Biochemist: The site is a sheet crowded with charged side chains, with a few greasy ones among them. How does a binder cover the nonpolar part while satisfying the charges? The target is the ribosomal subunit interface protein from an unclassified Hyphomonas.

Target sequence: MHIQINTDENVEGSEELSAHISTEIHTRLDRYSEHISRIEVHLSDGNADKSGAHDKRCLIEARIEGRQPEVASDEADTLEGAWSGAAKKLQHVLETTLGKRNHVKGAETIRTGEL

Starting minibinder, 72 residues: QSKEERLQKRLLAVAKRAVKLGKSKKEAKNFFFDYLAGKNEEAPEKLPKKLMRVGTVGEMMKKMMEEWKALQ

Structure prediction before any mutation:
């Protein structure tokens, strides 16, 4: 699973920040790593010119082998809040999408509610 | 039309909308970010998920910024 961290010019990127985010994403999504070829993390400052509330933004794309990619995003007052929230949302989407592969879902398994 | 051609047409339409709305460079970047996140109500259409596998978010952002810049 390859992880790429992109920051815009208004976001002070660093090797420490990129390494931290990469480590955390790898830890949180490790159980899906066989199915994910690439993760792209996009951090931006959404223009805090006036209000300033929830001006940090993160969008994460997971490119899944044999499936459509999944995207999650969040906004927060801090960079950590934004990427952590986006990662939680992405993890939930992956649980729903890839977790269902391990469940038998057909007429035979849902007979009790069928008719 | 191929899925790639359909994607390019949609990305161009989004860039044109940003131009029509008078977005600055920073505002256009935010406009495209919100579009790709599915949160942009000012964009012409949402990006269908089946077209998202044609390119990455990074490639789509770059394309929309290039088209926006070419229209200046």
């Amino acid at each position: 699973m390859h992880i790429q961290i992109n920051t815009d010019e208004n976001v002070e990127g660093s090797e420490e920040l990129s390494a931290h985010i990469s480590t955390e994403i790898h830890t949180r999504l490790d159980r899906y790593s066989e199915h994910i070829s690439r993760i792209e993390v996009h951090l931006s400052d959404g223009n805090a010119d006036k209000s300033g509330a929830h001006d940090k933004r993160c969008l994460i794309e997971a490119r899944i082998e044999g499936r459509q990619p999944e995207v999650a995003s969040d906004e927060a007052d801090t960079l950590e809040g934004a990427w952590s929230g986006a990662a939680k949302k992405l993890q939930h989407v992956l649980e729903t999408t890839l977790g269902k592969r391990n469940h038998v879902k057909g007429a035979e398994t849902i007979r009790t509610g069928e008719l | 039309q191929s899925k790639e051609e359909r994607l390019q047409k949609r990305l161009l339409a989004v860039a044109k909308r940003a131009v029509k709305l008078g977005k600055s460079k920073k505002e256009a970047k935010n406009f495209f970010f919100d579009y790709l996140a599915g949160k942009n109500e000012e964009a012409p259409e949402k990006l269908p998920k089946k077209l998202m596998r044609v390119g990455t978010v990074g490639e789509m952002m770059k394309k929309m910024m290039e088209e926006w810049k070419a229209l200046q």

Structural biologist: All the structures and binding effects we discuss are computed, not measured.

Biochemist: The binder's F33, in helix 2, rests against the target's H42, R57, C58 and L59. Is F33R a good idea or a bad one?

Structural biologist: A bad one. Predicted binding drops sharply, and no reliable complex emerges. Arginine probably puts a positive charge on a partly nonpolar patch, right beside the target's R57.

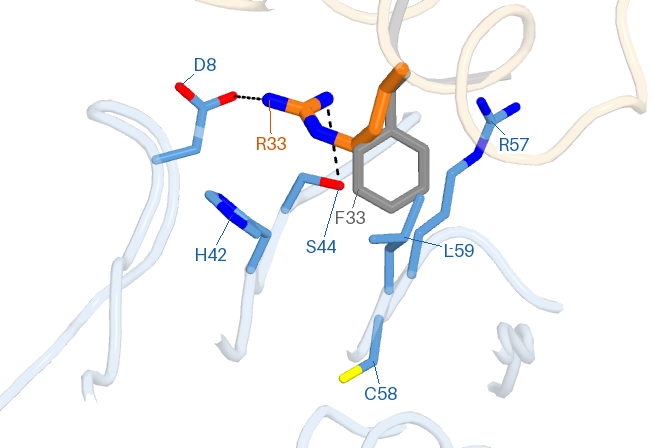
F33R, with the old side chain gray, the new one orange, and target residues including H42, R57 and L59 blue. Here and below, any dashes link polar atoms that lie close in one sampled model; only those that persist from model to model count as bonds in the text.

Biochemist: The binder's loop residue G55 makes a backbone hydrogen bond to the target's R63. Would G55P mature affinity?

Structural biologist: No, it greatly erodes predicted affinity and leaves the docking uncertain. Proline lacks an amide hydrogen and restricts the backbone, either of which could disrupt this loop's fit.

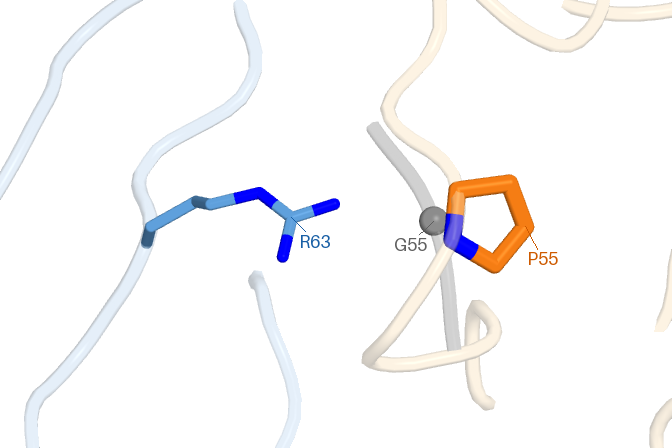
G55P beside the target's R63.

Biochemist: Take F33Y, R53Y and T56P together. F33 covers that patch, R53 in helix 3 bonds through its backbone to the target's R63, and loop residue T56 grazes the target's E40, E61 and R63. Would this mutant improve our hit?

Structural biologist: No, it's a major predicted setback, with no dependable binding mode. A buried hydroxyl or a stiffened loop could be responsible, but the three changes can't be separated.

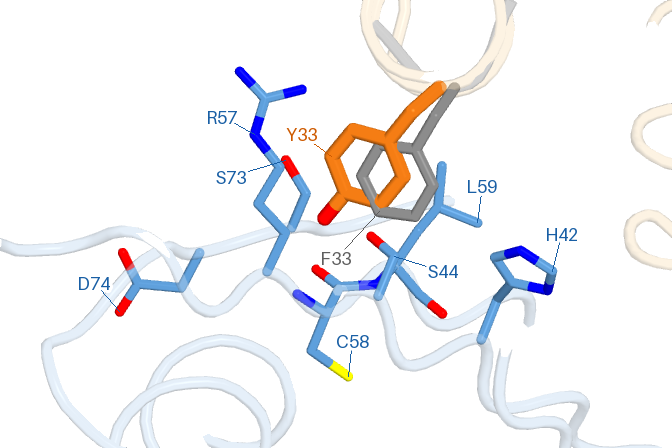
F33Y with target residues including H42, R57 and L59.

Biochemist: Should I expect a boost from F33L, L36N and K39L? Besides F33, that involves L36 in helix 2, which brushes the target's L59 and V71, and loop residue K39, near the target's like-charged K89.

Structural biologist: No, expect a steep decline, with no convincing placement. Asparagine may suit those nonpolar neighbors poorly, though no single change can be blamed.

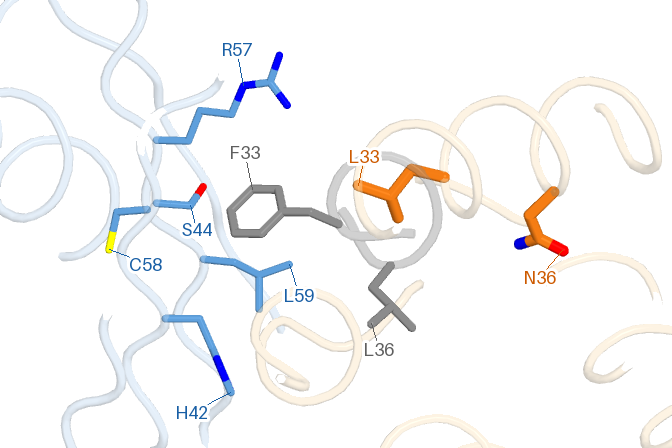
F33L and L36N laid onto the earlier pose, with target residues including H42, R57 and L59.

Biochemist: What does L36I alone do to binding, given that leucine's light contact?

Structural biologist: Predicted binding is essentially unchanged. Isoleucine settles against the target's L59, apparently one adequate hydrophobe replacing another. The starting design remains the current lead.

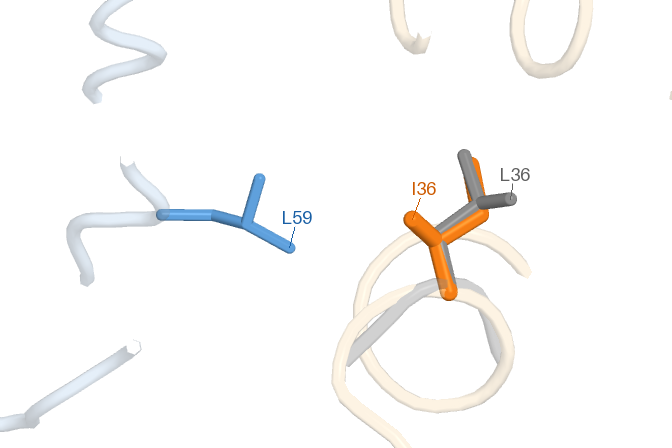
L36I beside the target's L59.

Biochemist: N30 in helix 2 hydrogen-bonds to the target's G46 backbone, K39 sits near its K89, and G58 in helix 4 makes a backbone bond to its E40. Does the N30I, K39N, G58A mutant gain or lose affinity?

Structural biologist: It loses predicted affinity. I30 lies against the target's G46 and R57, N39 bonds to its S73, and A58 only skims its H42. The hydrogen bonds from binder positions 30, 53 and 58 disappear, which may outweigh the new contacts.

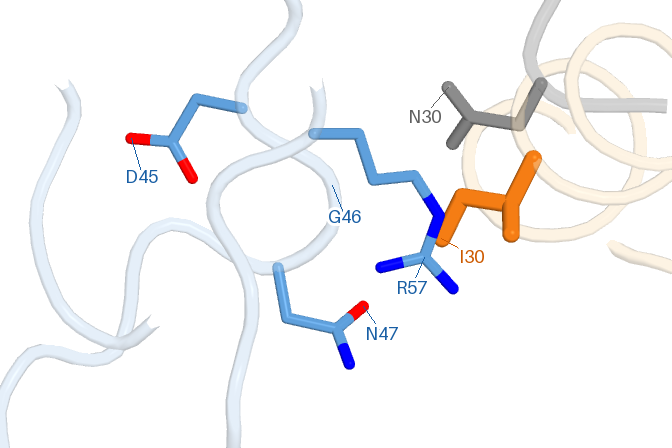
N30I with the target's D45, G46, N47 and R57.

Biochemist: T56 only grazes the target's E40, E61 and R63. Is T56S a good idea?

Structural biologist: Yes, predicted affinity rises, and this becomes the current lead. Serine hydrogen-bonds to the target's E40. Shedding the methyl group probably lets the hydroxyl line up with the carboxylate.

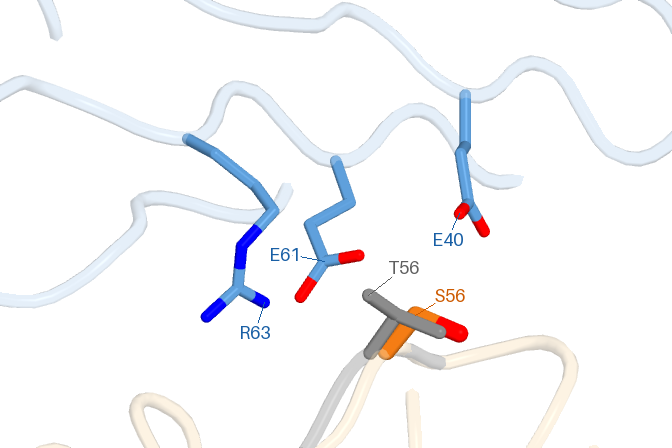
T56S with the target's E40, E61 and R63.

Biochemist: Next door, G55 has its backbone bond to the target's R63. Would G55M count as affinity-maturing?

Structural biologist: Yes, it matures predicted affinity and joins T56S in the current lead. Methionine makes only glancing contact with the target's E61 and R63, so contacts don't explain the gain. Perhaps it steadies the loop without proline's constraints.

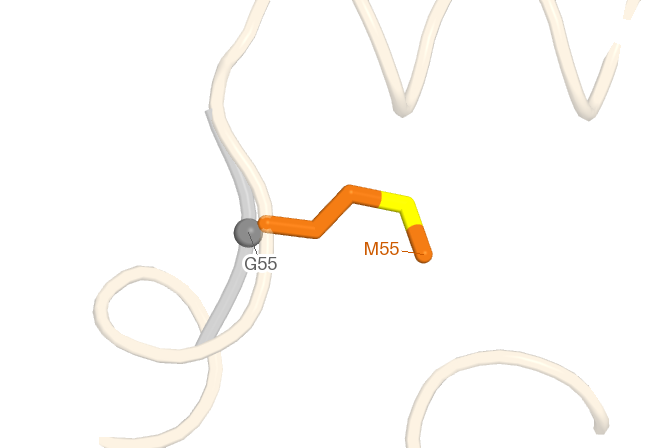
G55M, with no target residue close enough to be drawn.

Biochemist: Would N30E, A37D and V57E improve our hit? N30 bonds to the target's G46, and A37 in helix 2 brushes its L59 and S73. V57 in helix 4 nestles against the target's H42, L59 and E61, with a backbone bond to E61.

Structural biologist: No, it's a large predicted setback, without a credible complex. Burying a carboxylate beside the target's E61 makes V57E a suspect, but it isn't isolated.

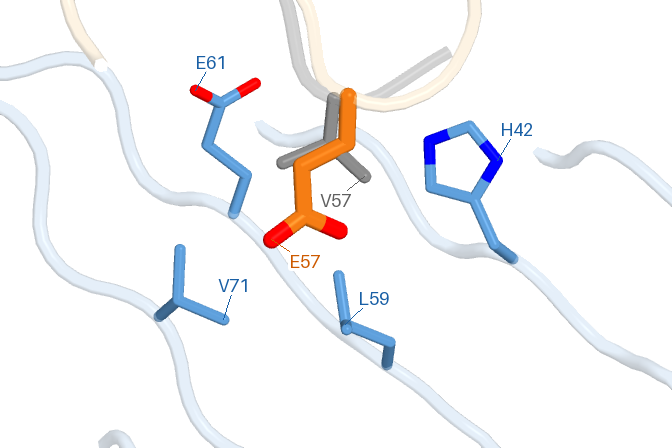
V57E laid onto the earlier pose, with the target's H42, L59, E61 and V71.

Biochemist: Should I expect a boost from N30D, given that N30 touches and bonds to the target's G46?

Structural biologist: No, expect little change. Aspartate gives up that bond for contact and a salt bridge with the target's R57, apparently an even trade. The current lead keeps N30.

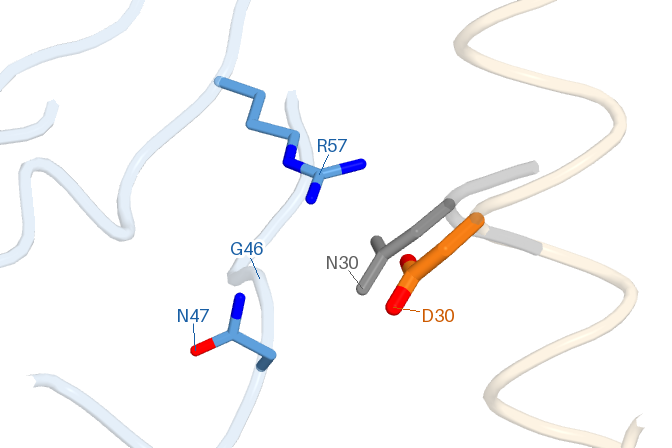
N30D with the target's G46, N47 and R57.

Biochemist: In the current lead, K39 hydrogen-bonds to the target's S73 while lying near its K89. What follows from K39T?

Structural biologist: Modelled binding stays about the same, so it isn't adopted. Threonine makes no lasting target contact. Losing a bond and relieving a repulsion may cancel, or both may matter little.

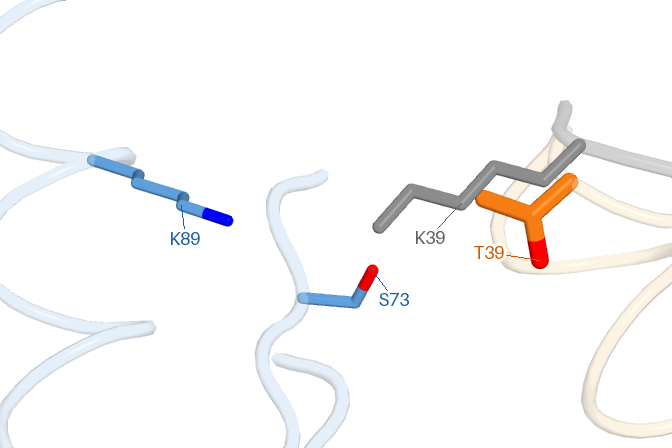
K39T with the target's S73 and K89.

Biochemist: In helix 2, K26 leans on the target's N47, N30 bonds to its G46, and F33 covers its R57, C58 and L59. Does the K26R, N30D, F33L mutant gain or lose?

Structural biologist: It gains predicted affinity, and all three changes enter the current lead. R26 meets the target's N10, and L33 its H42. D30 bonds to the target's S44 and pairs with its R57, despite the nearby D8. The binder's L36 also closes onto the target's L59. N30D alone was neutral and F33L appeared in a weaker mutant, so the gain may depend on context, with no one change earning the credit.

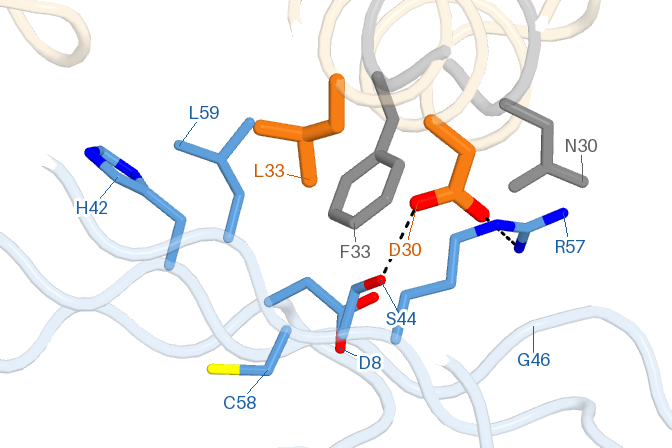
N30D and F33L with target residues including D8, H42, S44 and R57.

Biochemist: S56 hydrogen-bonds to the target's E40. Good idea or bad, S56K?

Structural biologist: Bad; predicted binding plunges and the docking becomes unreliable. Lysine complements the nearby glutamates on paper, but it is probably too long here, and the target's R63 is close.

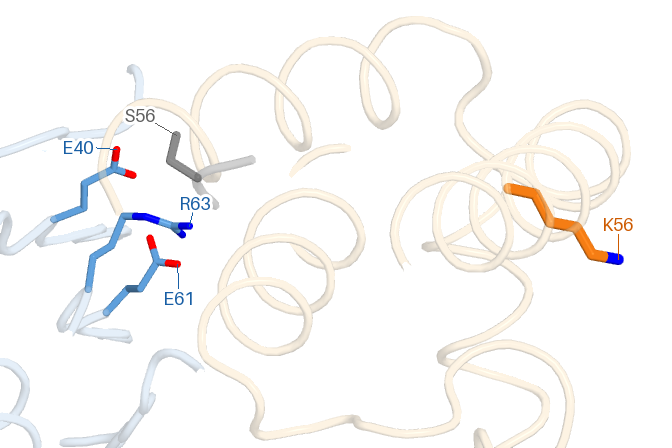
S56K laid onto the earlier pose, with the target's E40, E61 and R63.

Biochemist: D34 in helix 2 forms a salt bridge with the target's R57, near its like-charged E75. Would D34W mature affinity?

Structural biologist: No, it severely erodes predicted affinity, leaving no trustworthy arrangement. Tryptophan removes the ion pair and adds bulk, and both may hurt.

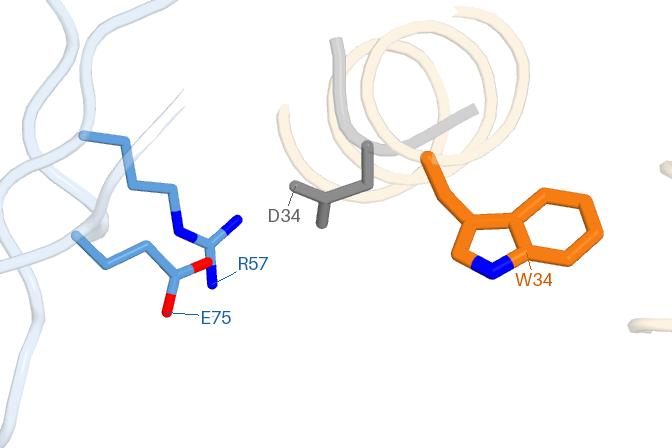
D34W with the target's R57 and E75.

Biochemist: Q8 in the binder's helix 1 has no regular target contact. Would Q8L improve our hit?

Structural biologist: No, it's a lateral move in the predictions and isn't kept. Leucine stays clear of the target too, which likely explains it.

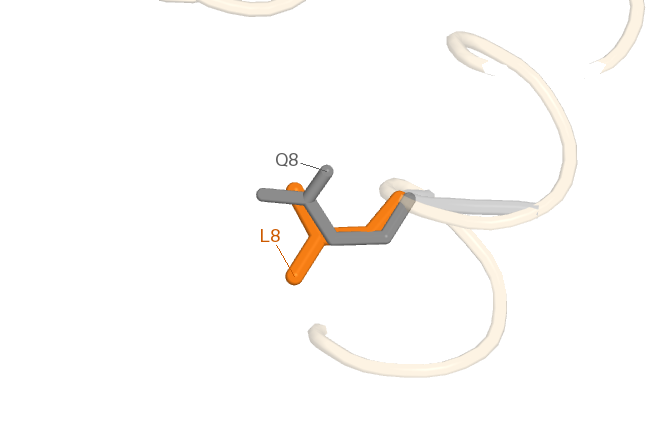
Q8L, with no target residue close enough to be drawn.

Biochemist: The binder's loop residue E41 also lacks a steady contact. Should I expect a boost from E41P?

Structural biologist: No, expect much the same binding, and the current lead stands. Proline makes no contact either. The binder's L36 eases off the target's L59, and K39 exchanges a salt bridge to the target's E75 for proximity to its K89, at no evident cost.

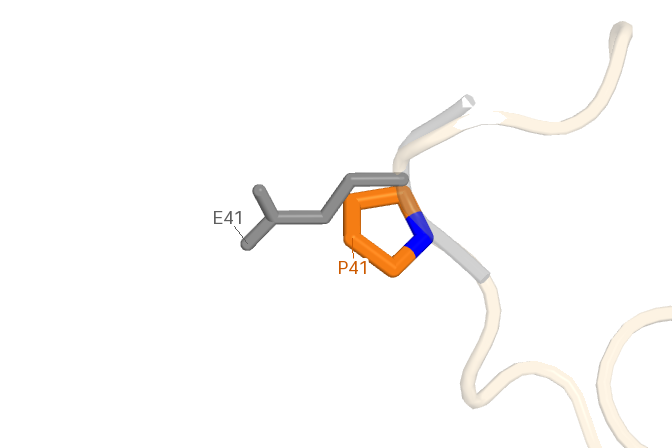
E41P, with no target residue close enough to be drawn.

Biochemist: L36 sits against the target's L59 in the current lead. What consequence does L36Q have?

Structural biologist: Predicted binding weakens. Glutamine only skims the target's L59 and V71, and the binder's L33 loses touch with the target's H42. Since isoleucine was tolerated, this spot seems to prefer nonpolar side chains.

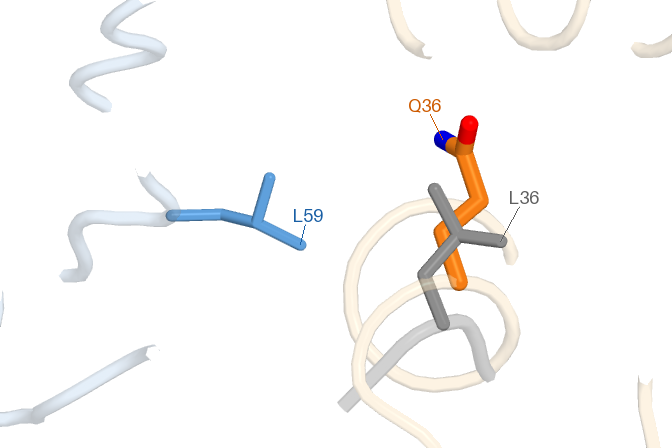
L36Q beside the target's L59.

Biochemist: D30 engages the target's S44 and R57, near its D8. In helix 3, K50 brushes the target's Q68, while R53 lies along its R67 and Q68 and bonds to its R63. Does D30E, K50R, R53E gain or lose?

Structural biologist: It loses predicted affinity. E30 keeps the salt bridge but bonds to the target's G46 instead of S44. R50 still brushes Q68, and E53 loses only R67. The binder's L33 and L36 lose their packing, and K39 its salt bridge. The longer acid may displace helix 2, though the changes are confounded.

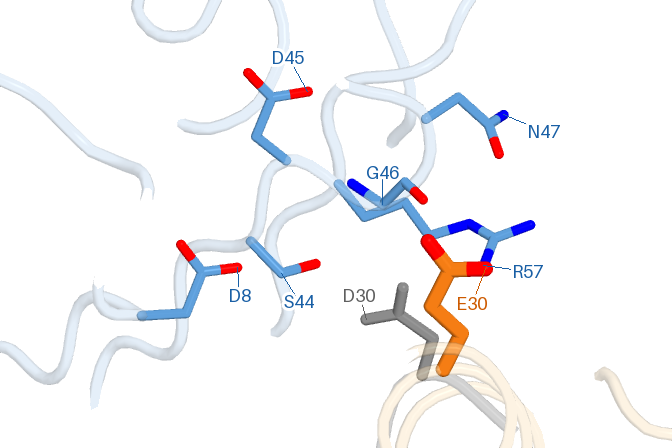
D30E with target residues including S44, G46 and R57.

Biochemist: Which design comes out best overall?

Structural biologist: The one carrying K26R, N30D, F33L, G55M and T56S. Its interface is confidently modelled, and its predicted binding is far better than the start's.

Final sequence: QSKEERLQKRLLAVAKRAVKLGKSKREAKDFFLDYLAGKNEEAPEKLPKKLMRVMSVGEMMKKMMEEWKALQ

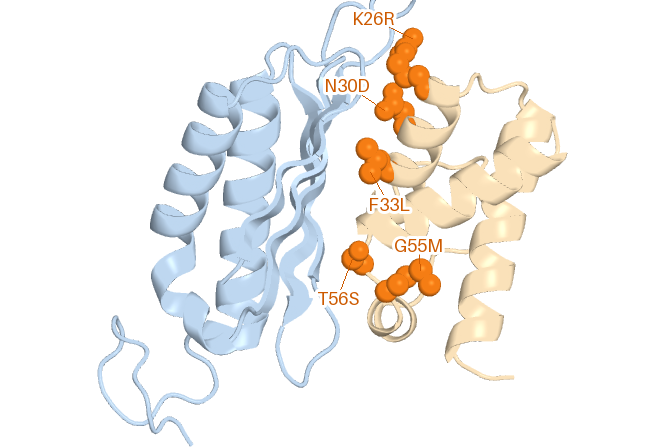
The final complex, with the target pale blue, the binder pale orange, and side chains that differ from the start as orange spheres.

Biochemist: So what does this target want from a binder?

Structural biologist: The predictions favor nonpolar side chains at binder positions 33, 36, 52 and 57, covering the target's H42, L59, P69 and V71. They favor aspartate at 34 facing the target's R57, joined by D30 in combination with R26 and L33. Along the sheet's edge, they favor a small hydroxyl at 56 for the target's E40, methionine at 55, and intact backbone bonds from binder residues 52, 53, 55, 57 and 58 to the target's R63, E61 and E40.

Binder positions 8, 39 and 41 look tolerant. The predictions argue against arginine at 33, a bulky aromatic at 34, a polar side chain at 36, proline at 55 and lysine at 56, and less certainly against an acid at 57.